An arginine on a loop, with a phenylalanine as its immediate neighbor, is the most distinctive residue of this site on the glucose-subfamily PTS system IIA component domain protein from Anoxybacillus. A helical, 75-residue minibinder is modified against this target in successive rounds. All structures are modeled, and every effect on binding is a computed estimate that has not been tested by experiment.

Target sequence: MIPWQEEEIIFAPLNGRIIPLEEVPNPTFSHKFLGDGIAIMPNDGQVVAPVDGRVANIFRSKHAIGILSNKGVEILIHVGLETVLLNGEGFTVHVKRGEMVKRGDLLLSFHLKTIKKRAASLLTPVIITNHEQAEITKIASRPTCVAGQSALLRVMVTRTCLFRVK

Starting binder sequence: QESPAELLKKAADNFLGDDDKDFRQFKVLAAELFQAFHKYFGENNEDFTPEKIAEMGEEELSEFFEFFLEIVKKR

Computed backbone of the complex, before any changes:
Amino acid sequence: MIPWQEEEIIFAPLNGRIIPLEEVPNPTFSHKFLGDGIAIMPNDGQVVAPVDGRVANIFRSKHAIGILSNKGVEILIHVGLETVLLNGEGFTVHVKRGEMVKRGDLLLSFHLKTIKKRAASLLTPVIITNHEQAEITKIASRPTCVAGQSALLRVMVTRTCLFRVK
Amino acid sequence: QESPAELLKKAADNFLGDDDKDFRQFKVLAAELFQAFHKYFGENNEDFTPEKIAEMGEEELSEFFEFFLEIVKKR
């Protein structure tokens, strides 16, 4: 068995301002109990695929979606804080569970004005949920990000294969 | 229109009715719902902190959520 690492670049799933995860006013996210990552304060209501992969799950309340990358990185995009309590109001899902997606494909949309008015915050954690198997580096170079285009995280995943030549 | 208690109960019921949820999604929802309950009802259960929820296994978390739903129903 020869271990080797795969690199996955996680792109911004939303347009907005980048906020350190530690600054999220919700201990579940800020203390990284669910994983490490970053947060985005969105400036519009589009949520796109951050990587090539598939839709692993869609929360019934439509406020969050899980993506499994082609390289095995598990990514949770959780729109806003306490948005489970909206019970789907203001959210539209554009994909199905199990659907293959490419970086930049529209996953969810939300009515930003409605969510801003009713949620505790619009602040949106983007979490690597299998972080125990990965080394995560924050690589964003600007304070803002463009959905599908801005690189946010480098995830190094250790893999084992029987023989590796290259 | 709907009270915080009604919204929380509805969210908890939706969570329990979701046959497709995976364990990590389960943890996220449990932590989110517990945080909301604490905020709107002012009760803090020392056994159901975000830290404890993160450490729970699937069976333990399922039992936690059934207990939590019973608490919510009393409101």

## Round 1: Position 24

When R24L is introduced into the starting design, binding to the target is predicted to improve. The starting design cannot be placed on the target with confidence, whereas the variant has a defined position in which L24, in helix 2, rests against target T129. Leucine plausibly suits the threonine's methyl group better than a long, charged arginine does, although there are no earlier contacts to compare. R24L is carried forward.

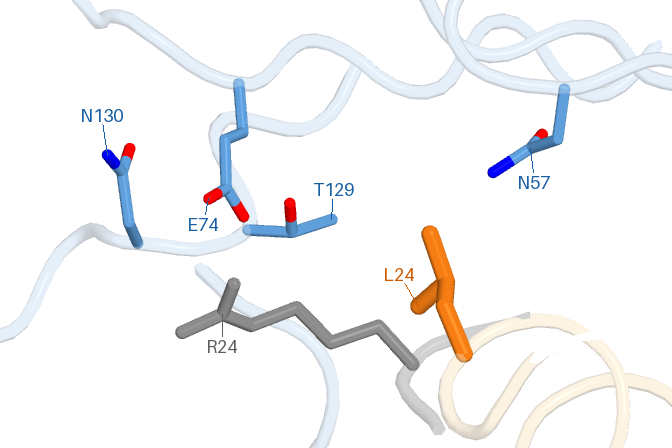
R24L near target N57, E74, T129 and N130, with the old side chain in gray, the new one in orange and target residues in blue. Dashes in these pictures mark polar contacts in a single prediction; the text goes by what most predictions agree on, which may be fewer bonds.

## Round 2: Position 27

The computed affinity of the K27L variant, set against the best design so far, comes out far behind. K27, in helix 2, lies against target L34, and with leucine in its place the binder no longer docks reliably. Lysine can offer its hydrocarbon stem to a nonpolar neighbor while keeping its charge in water, an arrangement that a shorter, branched leucine may be unable to reproduce. K27 stays.

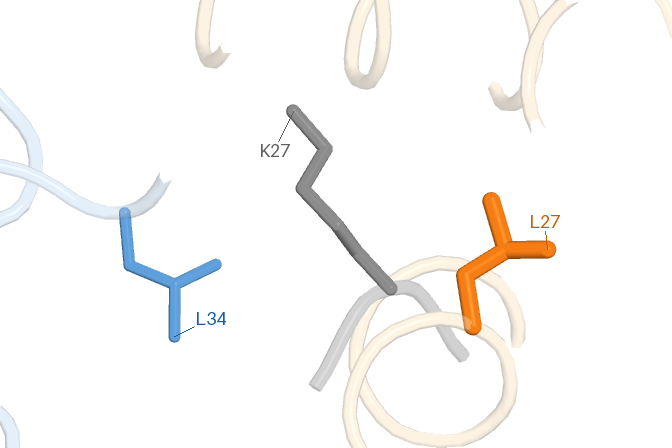
K27L beside target L34.

## Round 3: Position 25

Introducing Q25E gives a predicted improvement in binding. Q25, in helix 2, only packs against target N57 and F59. Glutamate keeps the F59 contact, hydrogen-bonds to N57 and to the backbone of target R60, and forms a salt bridge with the R60 side chain.

Binder F15 and D18 also engage R60, through packing and a salt bridge respectively, while binder G17 loses its backbone hydrogen bond to R60 and binder L29 leaves target V84. The gain probably reflects a negative charge well placed beside the arginine. Q25E is retained.

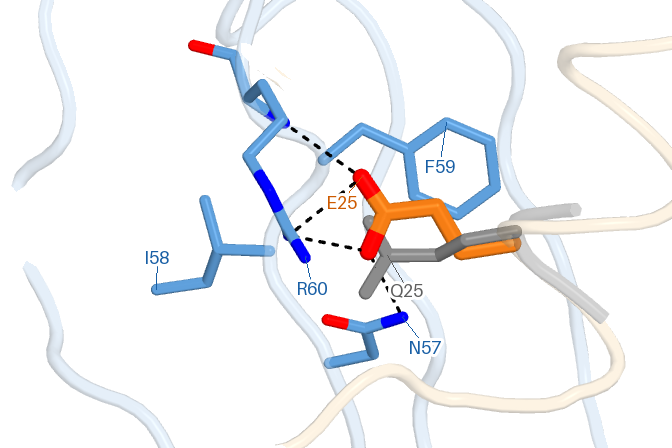
Q25E with target N57, I58, F59 and R60.

## Round 4: Positions 10, 20 and 22

The K10I/D20G/D22E mutant is expected to bind much less avidly than the best design so far. In helix 1, I10 fails to maintain the contact that K10 makes with target N87. In the following loop, G20 has no side chain to replace the salt bridge from D20 to target R97, and the longer E22 only grazes target N57, where D22 packs and forms a hydrogen bond. The salt bridge from binder E25 to target R60 also disappears. Any of these losses could contribute, and the set is discarded.

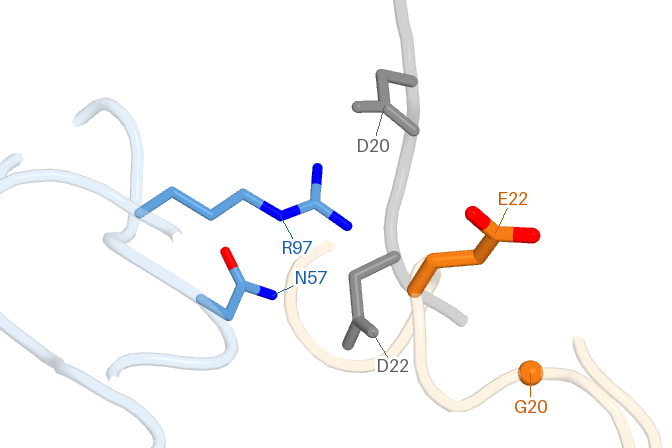
D20G and D22E near target N57 and R97.

## Round 5: Position 51

Engineered into the best design so far, E51F loosens predicted binding. This helix 3 position lies against target F33 with either side chain, so the contacts do not explain the decline. Pairing aromatic rings brings no advantage here, and E51 is kept.

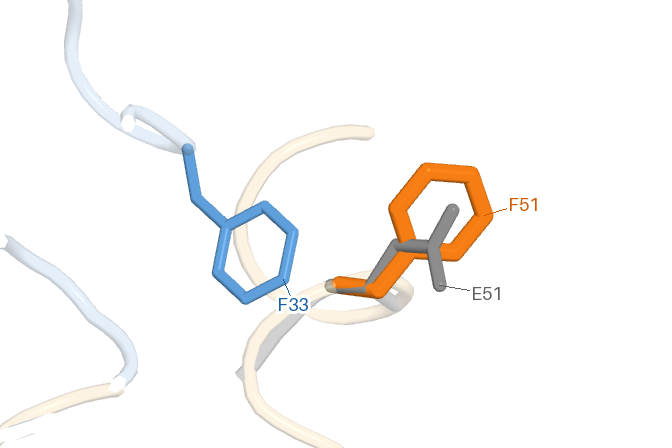
E51F beside target F33.

## Round 6: Position 19

When D19Y is introduced, modeled binding is weakened. D19, in the binder loop, has no persistent contact with the target, and tyrosine merely brushes target R60, although binder L29 regains target V84. The contacts offer no clear cause. Removing a negative charge near the arginine, or altering the loop's preferred shape, may be responsible. D19 remains.

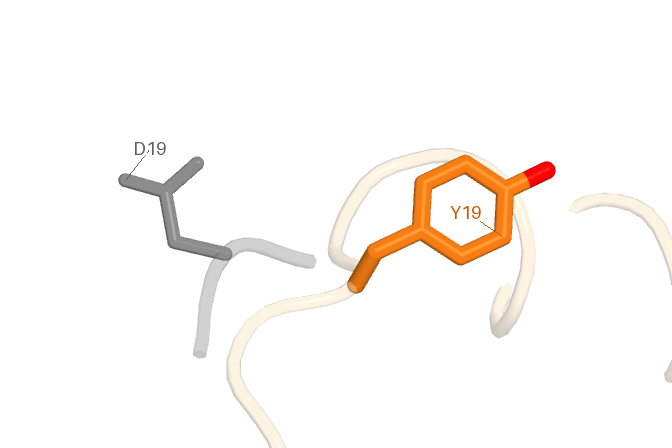
D19Y, with the old binder laid onto the new pose and no target residue close enough to be drawn.

## Round 7: Position 25

The predicted affinity of the E25V variant falls behind that of the best design so far. Valine packs against target N57 and F59 but cannot make glutamate's hydrogen bonds or its salt bridge to target R60. Binder F15 and D18 also lose R60. New backbone hydrogen bonds from binder N14 and G17 to R60, and a contact between binder L29 and F59, apparently do not compensate. Valine is short and relatively unfavorable in helices, which may matter alongside the lost charge. E25 is kept.

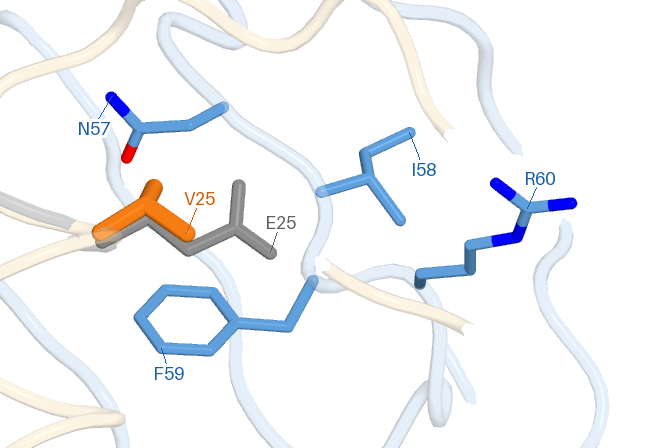
E25V with target N57, I58, F59 and R60.

## Round 8: Position 22

Introducing D22T produces essentially no shift in predicted binding. Like aspartate, threonine at this loop position both hydrogen-bonds to and packs against target N57, suggesting that the contact does not require a charge. Binder L29 gains target V84, while the F15 packing and E25 salt bridge to target R60 are lost. With no net advantage, the substitution is not adopted.

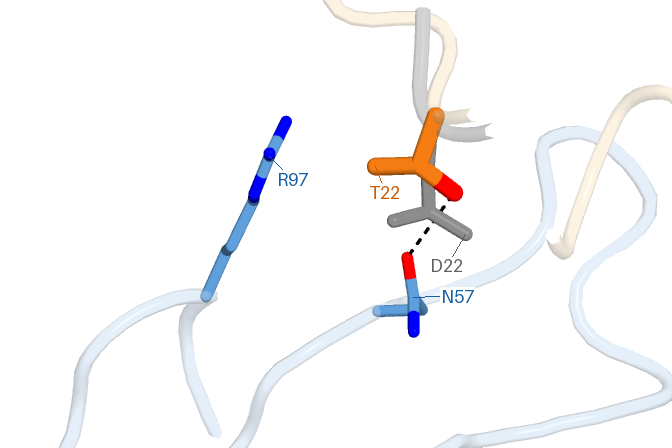
D22T near target N57 and R97.

## Round 9: Positions 14, 15 and 21

The N14D/F15Q/K21D mutant should, by prediction, bind far less avidly than the best design so far. Beforehand, F15 in helix 1 packs against target R60, while N14 in that helix and K21 in the loop approach it only marginally. The variant has no dependable binding position. Losing the aromatic ring or crowding more acids around an already acidic loop could be the cause, but the effects cannot be separated. None of the substitutions is kept.

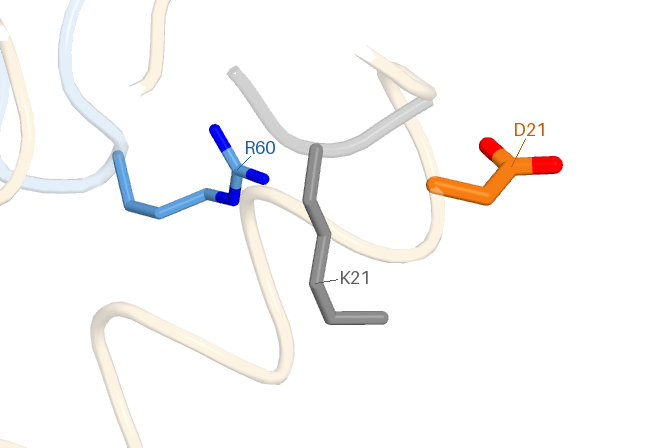
K21D near target R60, with the variant laid onto the earlier design's pose.

## Round 10: Positions 7, 32 and 33

Built into the best design so far, L7I/E32I/L33M sharply loosens predicted binding, and the model no longer settles on a placement. Binder L7 in helix 1 and L33 in helix 2 originally have only glancing contact with the target. E32, in helix 2, hydrogen-bonds to target H63 and H78 and packs against H78 and V84. Isoleucine cannot form those bonds, making E32I the likeliest cause, though it is not tested alone. The set is dropped.

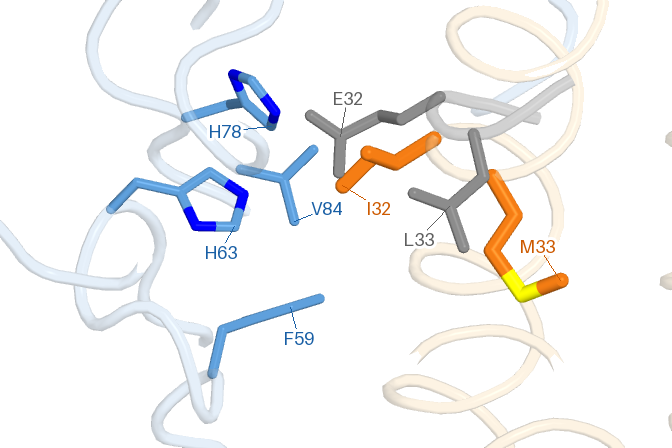
E32I and L33M with target F59, H63, H78 and V84.

## Round 11: Position 22

When D22S is introduced, binding is predicted to weaken. Serine preserves the hydrogen bond to target N57 but not the packing against it. Binder F15 and E25 lose the same interactions with target R60 as in the threonine variant, and new contacts from binder L7, N14 and L29 do not rescue the result. Since threonine holds level, the comparison suggests that this position needs some bulk as well as a hydrogen-bonding group. D22 stays.

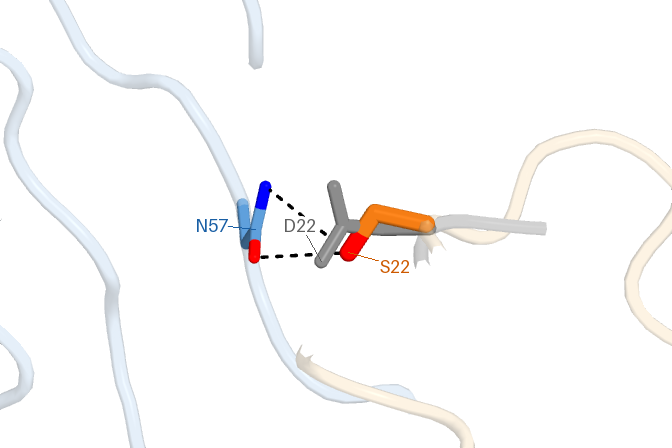
D22S beside target N57.

## Round 12: Position 35

The modeled affinity of the Q35F variant comes out ahead of the best design so far. Q35, in helix 2, makes only faint contact with target N26, P27 and T28. Phenylalanine packs against N26 and P27, and binder L7 gains target L85. Aromatic faces sit well on proline rings, so the larger side chain probably fills space that glutamine leaves underused. Q35F is carried forward.

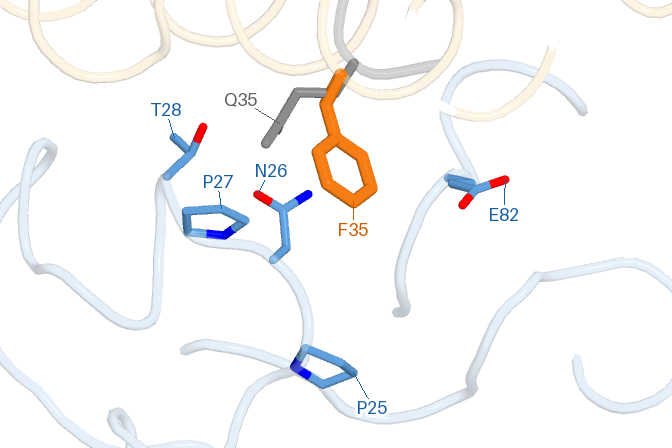
Q35F with target P25, N26, P27, T28 and E82.

## Round 13: Position 40

Introducing Y40M brings a decline in predicted binding. Y40, in helix 2, hydrogen-bonds to target E82, whereas methionine only skims target L85. Binder F35 gains E82 and binder P50 gains target P27, but binder L7 loses L85. The loss of tyrosine's hydroxyl, its broad ring or both may account for the result. Y40 is retained.

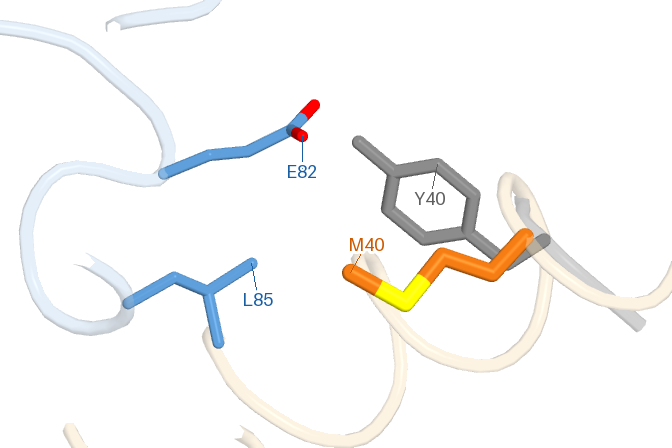
Y40M near target E82 and L85.

## Round 14: Positions 25, 31 and 36

The E25M/A31L/A36L mutant is expected to bind more avidly than the best design so far. All three positions lie in helix 2. L31 extends alanine's contact with target T28 to F33 and L34. L36 packs against target E82 and L85, where alanine scarcely reaches L85. M25 lies against target N57 and F59, giving up glutamate's salt bridge and backbone hydrogen bond to target R60.

Binder N14 and G17 now engage R60, and binder D20 trades its backbone hydrogen bond to R60 for packing on target R97. Binder L7 and L8 leave L85. Broader nonpolar packing plausibly explains the gain, but no single substitution can be credited, and methionine itself may not be better than glutamate. All three are adopted.

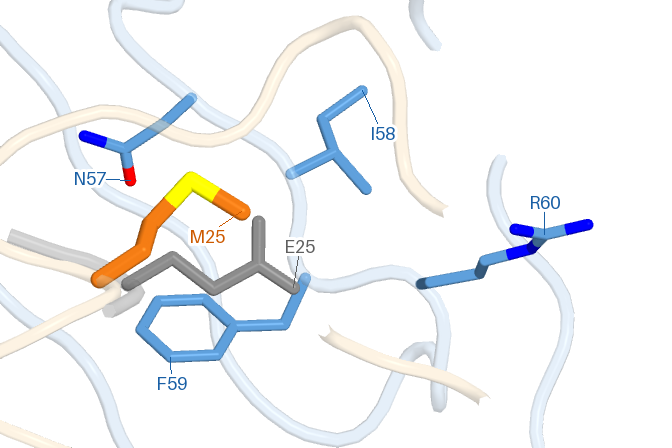
E25M with target N57, I58, F59 and R60.

## Round 15: Position 5

Placed in the best design so far, A5P loosens computed binding. Neither residue at this helix 1 position holds a contact with the target. Binder L7 and L8 regain target L85 and binder Y40 hydrogen-bonds to target E82, while binder L31 loses target T28 and Y40 loses L85. These mixed changes do not explain the outcome, though proline may disturb the start of the helix. A5 is kept.

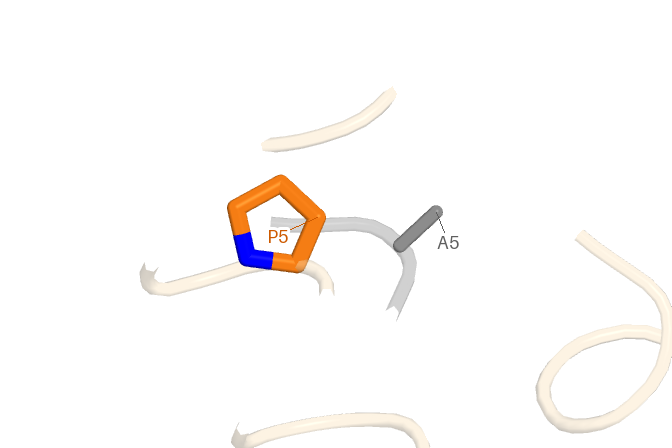
A5P, with no target residue close enough to be drawn.

## The resulting design

The best design overall is that of round 14, which carries R24L/Q25M/A31L/Q35F/A36L relative to the start. It is predicted to bind far better than the starting design, with a confidently modeled interface.

Final binder sequence: QESPAELLKKAADNFLGDDDKDFLMFKVLALELFFLFHKYFGENNEDFTPEKIAEMGEEELSEFFEFFLEIVKKR

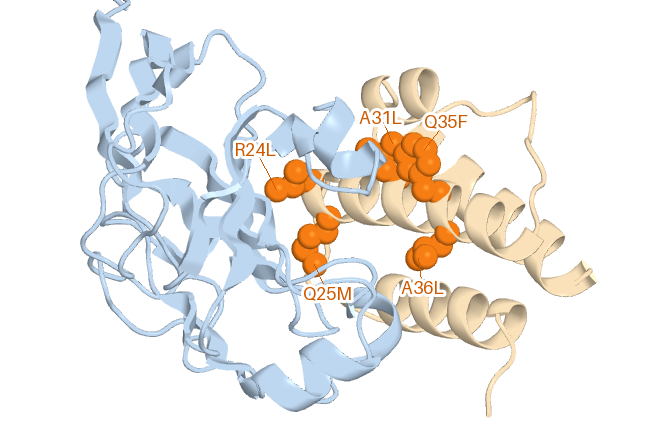
The whole final complex, with the target in pale blue, the binder in pale orange and side chains that differ from the start as orange spheres.

## What the target favors

The predictions favor a binder whose helix 2 carries most of the interface with sizable nonpolar side chains: leucine at 24 against target T129, an aromatic ring at 35 against target P27, T28 and F33, and, with support only as part of a set, leucines at 31 against target F33 and L34 and at 36 against target L85. Binder V28 and L29 add packing on target F59 and V84, respectively, and helix 3 covers target F33. At binder position 25, glutamate is favored over glutamine or valine, while methionine works in combination with the leucines at 31 and 36.

The predictions also favor keeping particular polar residues. These are binder E32 for hydrogen bonding to target H78, aspartate or threonine at 22 for target N57, and Y40 beside target E82 and L85. Binder K39 pairs with E82, and the end of helix 1 and the adjoining loop engage target R60 and R97.

Added hydrophobicity is not favored everywhere, as K27L, E51F and D19Y show. The predictions also argue against serine at binder position 22, methionine at 40, proline at 5, and combined substitutions that strip the contacts to the target's histidines or arginines without replacing them.